The target was a carrier domain-containing protein from Pseudomonadota.

Target sequence: MTDAELSDLVARSLYAVAPDVEGEPIDPNKSFRAQFEIDSMDFLNFVIGLHKATGVEILEQDYPDLQTLSGAVAFLRQRLP

Starting binder sequence: SLERRLRPGETPEERIRSNAENLERISNRLRSRVEENPGDLEGIAAILRAFGEGSRDFIEFIEDVRRAQ

All structures and binding effects described here were predicted computationally, and none was measured in an experiment.

The first round tested N22S in helix 1 of the binder, where Asn22 lay against target Met41 and Leu44 and hydrogen-bonded to Asn45. Predicted affinity fell sharply. Serine only grazed Met41 and Asn45, and the links from binder Arg15 to target Asp39 and from binder Arg33 to target Gln61 were lost. Serine was probably too short to cover this surface.

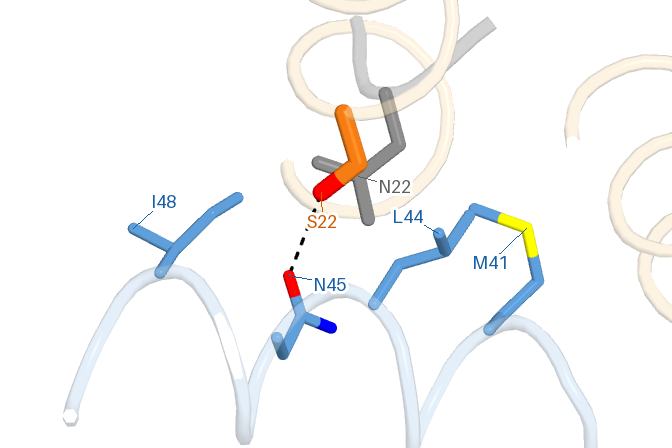
N22S beside target Met41, Leu44 and Asn45, with the old side chain in gray, the new one in orange and target residues in blue. These views use one predicted model apiece and draw its polar contacts as dashes; the text counts only contacts that most of the models share.

Round 2 introduced R7Y in the binder's loop, where Arg7 brushed target Ala16, Val17 and Asn45. The mutation lowered predicted affinity. Tyrosine rested against Val17 and hydrogen-bonded to target Asp42, added contacts that did not explain the decline.

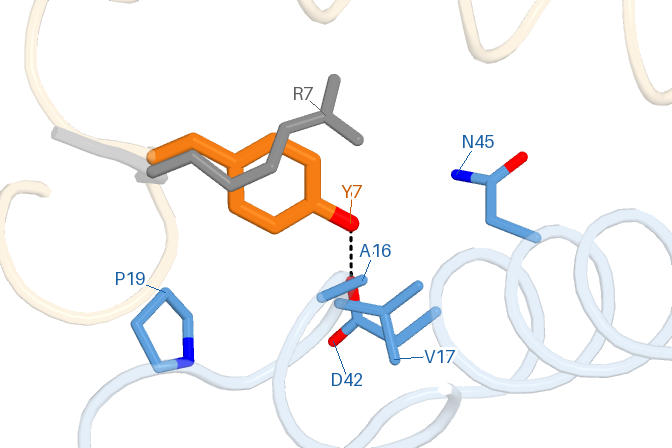
R7Y near target Ala16, Val17, Pro19, Asp42 and Asn45.

In round 3, R7I replaced the same lightly engaged arginine. Predicted affinity was essentially unchanged, and the starting design was retained. Isoleucine settled against target Pro19, a nonpolar contact that apparently offered little net benefit.

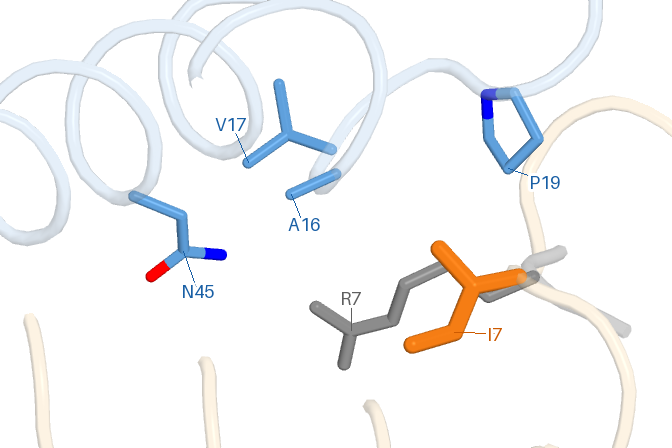
R7I near target Ala16, Val17, Pro19 and Asn45.

Round 4 paired N22H, at the binder position facing target Met41, Leu44 and Asn45, with G43S in helix 2, where Gly43 just reached target Gln61. Predicted affinity fell. His22 preserved the asparagine's contacts and Ser43 hydrogen-bonded to Gln61, but binder Arg33 lost its own bond to Gln61, and binder Arg29 no longer lay against target Glu60. These losses may have outweighed the new bond, although neither mutation was tested alone.

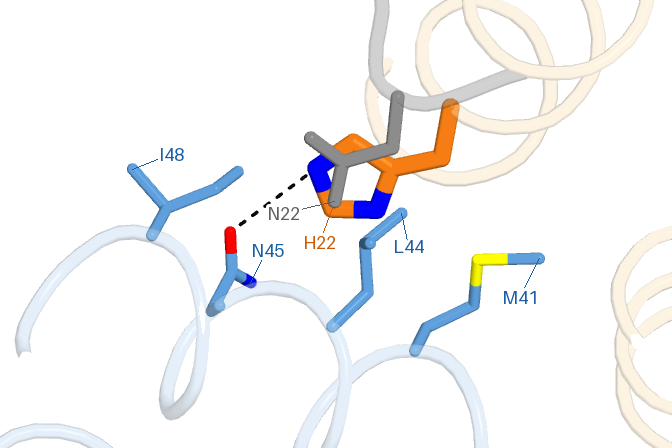
N22H beside target Met41, Leu44, Asn45 and Ile48.

Round 5 tested I47K in helix 2, where binder Ile47 rested against target Glu60. A large fall in predicted affinity followed. The variant could not be placed reliably on the target, so its contacts were unknown. Although lysine might seem a natural partner for glutamate, this position may have depended on isoleucine's branched, nonpolar shape.

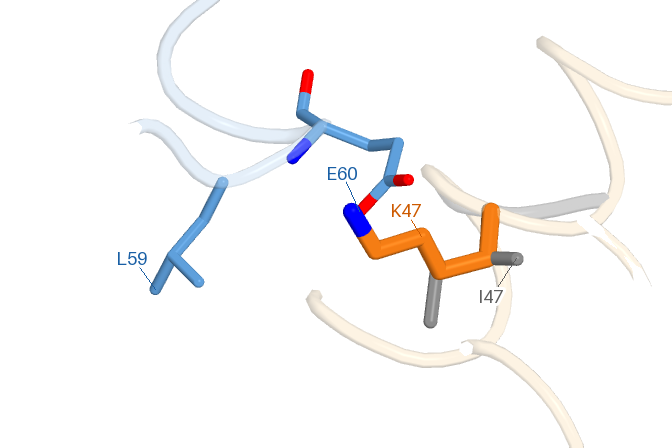
I47K near target Leu59 and Glu60, with the variant superimposed on the earlier design's pose.

In round 6, A50V altered a helix 2 alanine that made only marginal contact with target Glu60 and Tyr63. Predicted affinity rose, making this the best design so far. Valine fitted against both residues, although binder Arg29 ceased to lie against Glu60. The two extra methyl groups probably filled space beside the tyrosine ring and the nonpolar stem of the glutamate.

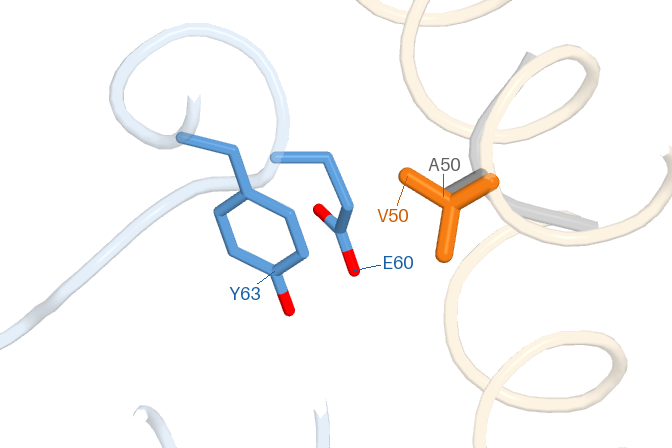
A50V beside target Glu60 and Tyr63.

With Val50 carried forward, round 7 applied R25V to a helix 1 arginine that leaned on target Ile48. Predicted affinity dropped. Valine made no persistent contact with the target, suggesting that a side chain here needed length to reach this hydrophobic surface.

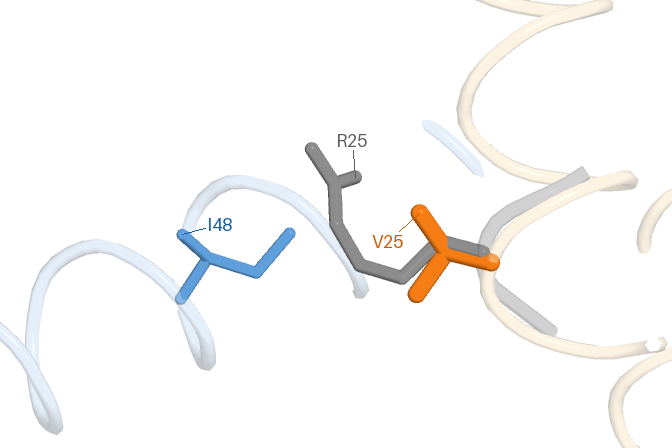
R25V near target Ile48.

Round 8 repeated R7I in the Val50 design, where binder Arg7 only skimmed target Ala16. Predicted affinity held level, and the mutation was not kept. Isoleucine made glancing contacts with target Ala16, Val17 and Pro19, while binder Glu53 gained a salt bridge to target Arg33. Together these changes appeared to count for little.

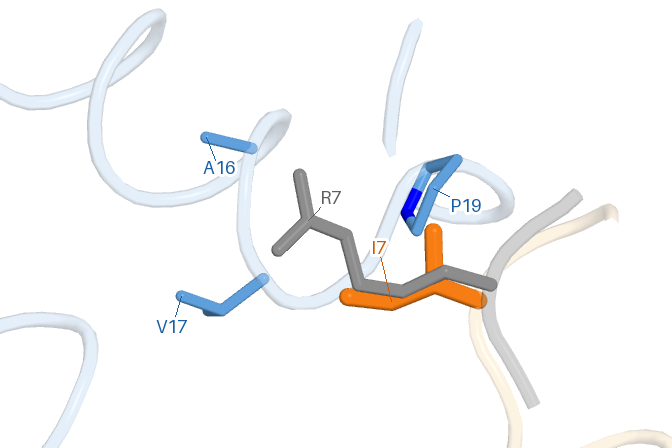
R7I near target Ala16, Val17 and Pro19.

Round 9 combined R7K and R25Y, replacing the binder arginines that brushed target Ala16 and lay against target Ile48, respectively. The pair raised predicted affinity, and both mutations joined the best design so far. Lys7 rested on target Pro19 and Tyr25 spanned target Leu44 and Ile48, while binder Leu23 lost its packing against target Met41. Broader hydrophobic coverage by the aromatic ring was a plausible reason, but its contribution could not be separated from that of the lysine.

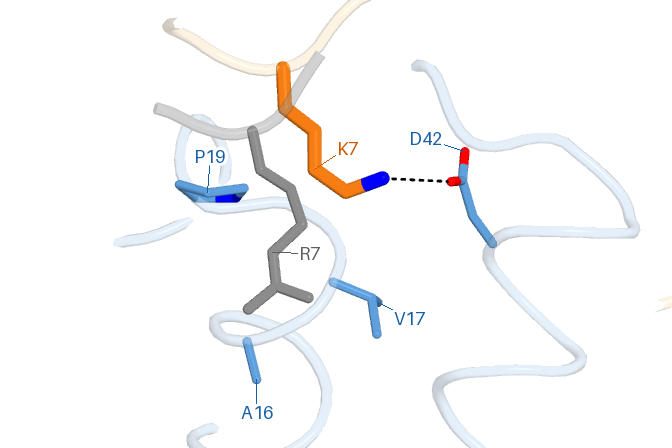
R7K near target Ala16, Val17, Pro19 and Asp42.

In round 10, R5E reversed the charge of a binder loop residue in faint contact with target Asp39. Predicted affinity declined. Glutamate formed no lasting target contact, and its negative charge was probably less suited than arginine's positive one to the acidic surface around Asp39.

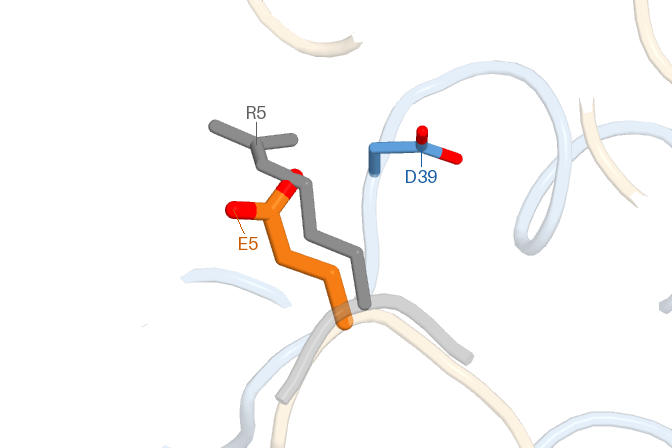
R5E near target Asp39.

Round 11 introduced R29Q and G54Y together. Binder Arg29 had formed a salt bridge with target Glu60, and Gly54 in helix 2 had lightly touched target Ser40 and Met41. Predicted affinity fell steeply. The binder shifted, with Tyr54 lying against target Met41, Leu44 and Asn45 and hydrogen-bonding to Asn45, while Gln29 only grazed target Glu57 and Ile58. Binder Asn22 left Met41 for target Ile48 and Lys52, binder Tyr25 reached target His51, and binder Arg15 lost its salt bridges to target Asp39 and Asp42. The bulky ring, the loss of the Arg29 charge, or both may have displaced the helices.

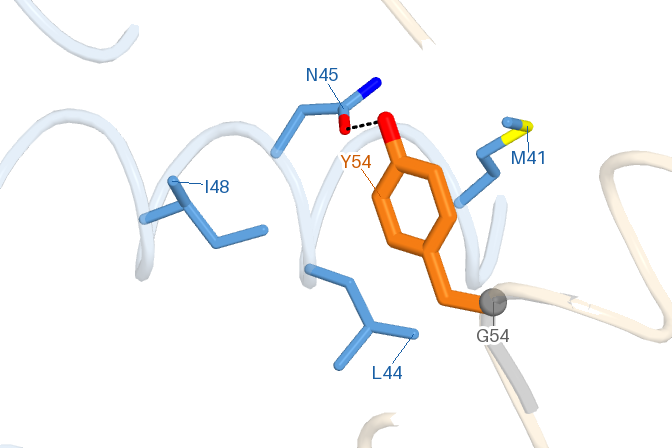
G54Y beside target Met41, Leu44, Asn45 and Ile48, with the old binder superimposed on the new pose.

Round 12 paired Y25F with I47H, at binder positions that contacted target Leu44 and Ile48, and target Glu60, respectively. The result was a large drop in predicted affinity. Phe25 retained only slight contact with Leu44, whereas His47 stayed against Glu60 and hydrogen-bonded to it. Binder Leu23 regained target Met41, and binder Arg29 bonded to target Glu57 and the Ile58 backbone. Reduced hydrophobic coverage at position 25 or a polar residue at position 47 could have been responsible, the latter consistent with I47K.

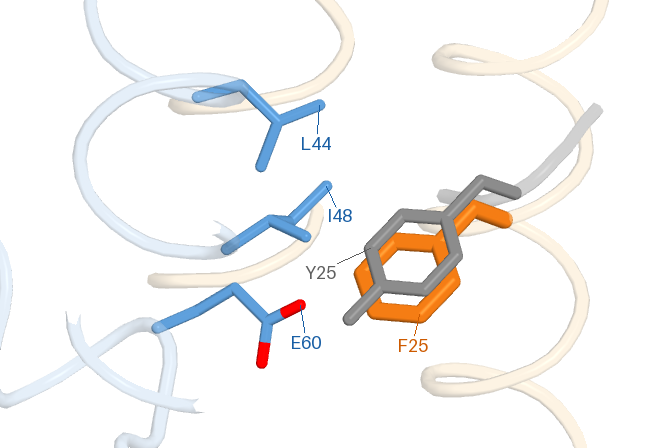
Y25F near target Leu44, Ile48 and Glu60.

In round 13, K7F and A46R changed the binder lysine resting on target Pro19 and the helix 2 alanine set against target Glu60 and Gln61. Predicted affinity fell far below that of the best design so far. Phe7 covered target Ala16, Val17 and Pro19, Arg46 kept the alanine's partners, and binder Leu23 returned to target Met41. However, binder Arg15 lost its bridge to target Asp39, and binder Arg33 lost its bonds to Glu60 and Gln61. Either larger side chain might have disturbed these polar interactions.

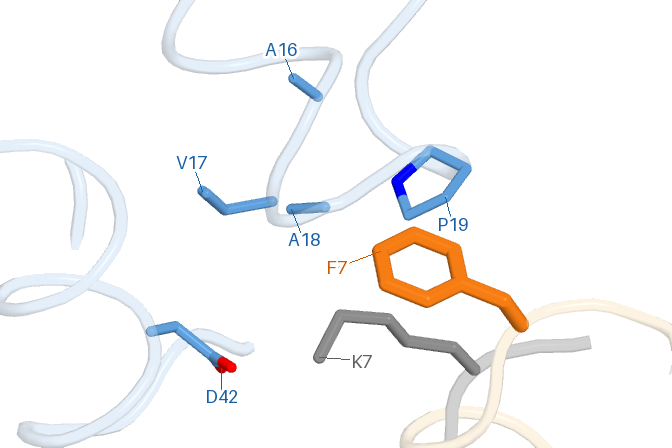
K7F near target Ala16, Val17, Ala18, Pro19 and Asp42.

Round 14 tested N22L, with binder Asn22 then lying against target Met41 and Leu44. There was no appreciable change in predicted affinity, so asparagine stayed. Leucine contacted both residues and target Asn45. Binder Leu23 regained Met41 while binder Tyr25 lost Leu44, and these changes may have offset one another.

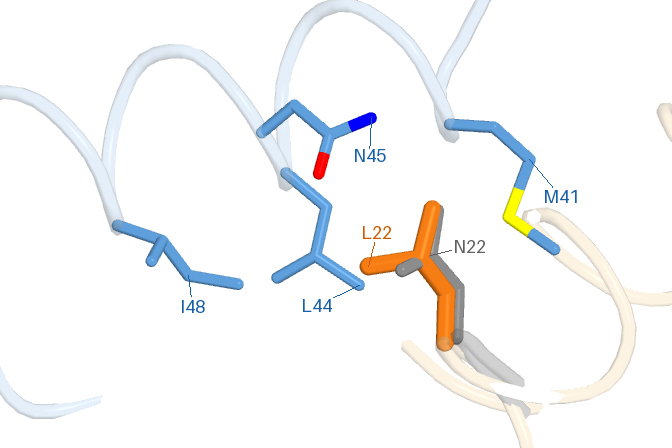
N22L beside target Met41, Leu44, Asn45 and Ile48.

In round 15, G54L replaced the binder glycine that had only just reached target Ser40 and Met41. Predicted affinity rose, and the variant became the best design so far. Leu54 nestled against target Ser40, Met41 and Leu44, with a backbone hydrogen bond to Ser40. Binder Phe58 also came to lie against Met41, and binder Arg29 against target Glu60. Leucine probably filled a largely hydrophobic gap, without the displacement seen in the variant carrying Tyr54.

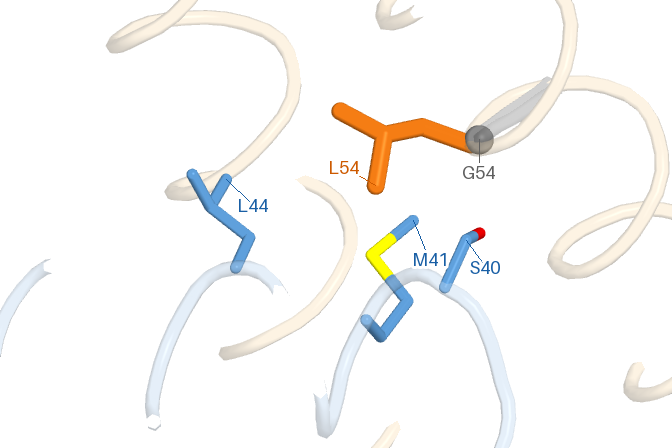
G54L beside target Ser40, Met41 and Leu44.

Round 16 revisited N22L in the Leu54 design, where binder Asn22 contacted target Met41 and Leu44 and hydrogen-bonded to Asn45. Predicted affinity remained about the same, and the mutation was set aside. Leucine lay against all three residues, and binder Lys7 gained contact with target Val17. Nonpolar packing apparently compensated for the missing hydrogen bond.

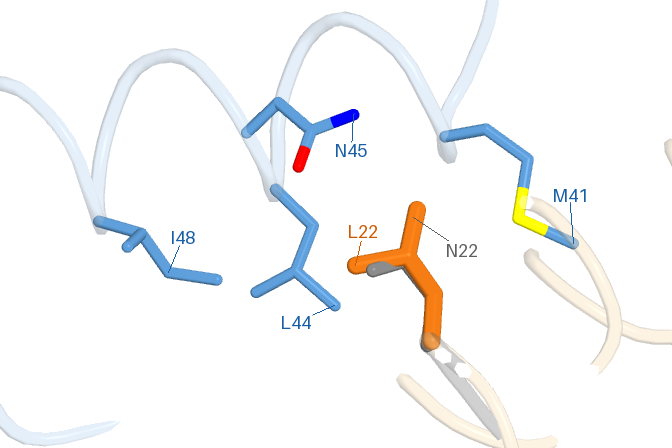
N22L among target Met41, Leu44, Asn45 and Ile48.

Round 17 applied R29L to the helix 1 arginine that both lay along target Glu60 and formed a salt bridge with it. This lowered predicted affinity. Leucine scarcely reached Glu60, and binder Arg33 lost its hydrogen bond to target Gln61. The site seemed to favor a long, positively charged side chain.

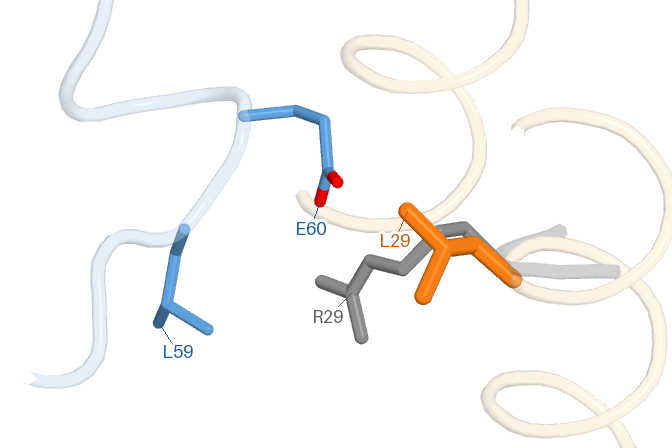
R29L near target Leu59 and Glu60.

The best design overall was that of round 15, which carried R7K, R25Y, A50V and G54L. Its predicted affinity was far above that of the starting design, and its interface was modelled with confidence.

Final binder sequence: SLERRLKPGETPEERIRSNAENLEYISNRLRSRVEENPGDLEGIAAILRVFGELSRDFIEFIEDVRRAQ

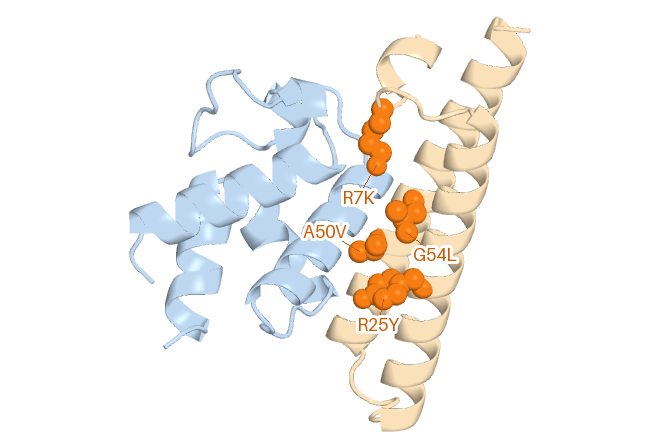
The final complex, with the target in pale blue, the binder in pale orange and the side chains changed by R7K, R25Y, A50V and G54L as orange spheres.

Overall, the predictions favored a binder that covered target Met41, Leu44 and Ile48 and placed positive charges by the flanking acidic residues. Binder Asn19, Asn22, Tyr25, Ile26, Leu54 and Phe58 supplied that cover. Position 54 favored leucine over glycine, position 22 accepted a medium-sized asparagine or leucine, and position 25 appeared to need reach, although tyrosine was only introduced alongside Lys7. Near target Glu60, Gln61 and Tyr63, the preferred binder residues were the nonpolar Ala46, Ile47 and Val50. Binder Arg4 paired with target Glu37, Arg15 with target Asp39 and Asp42, and binder Arg29 and Arg33 with target Glu60, while binder Asp57 engaged target Arg33 and Ser40.

The predictions disfavored short side chains at binder positions 22 and 25, lysine at 47, an acidic residue at 5, tyrosine at 7 and loss of the charge at 29. Arg46, His47 and Tyr54 in the binder also warranted caution, though each was tested only with another mutation. Added contacts alone did not ensure a rise in predicted affinity, particularly when existing salt bridges were lost.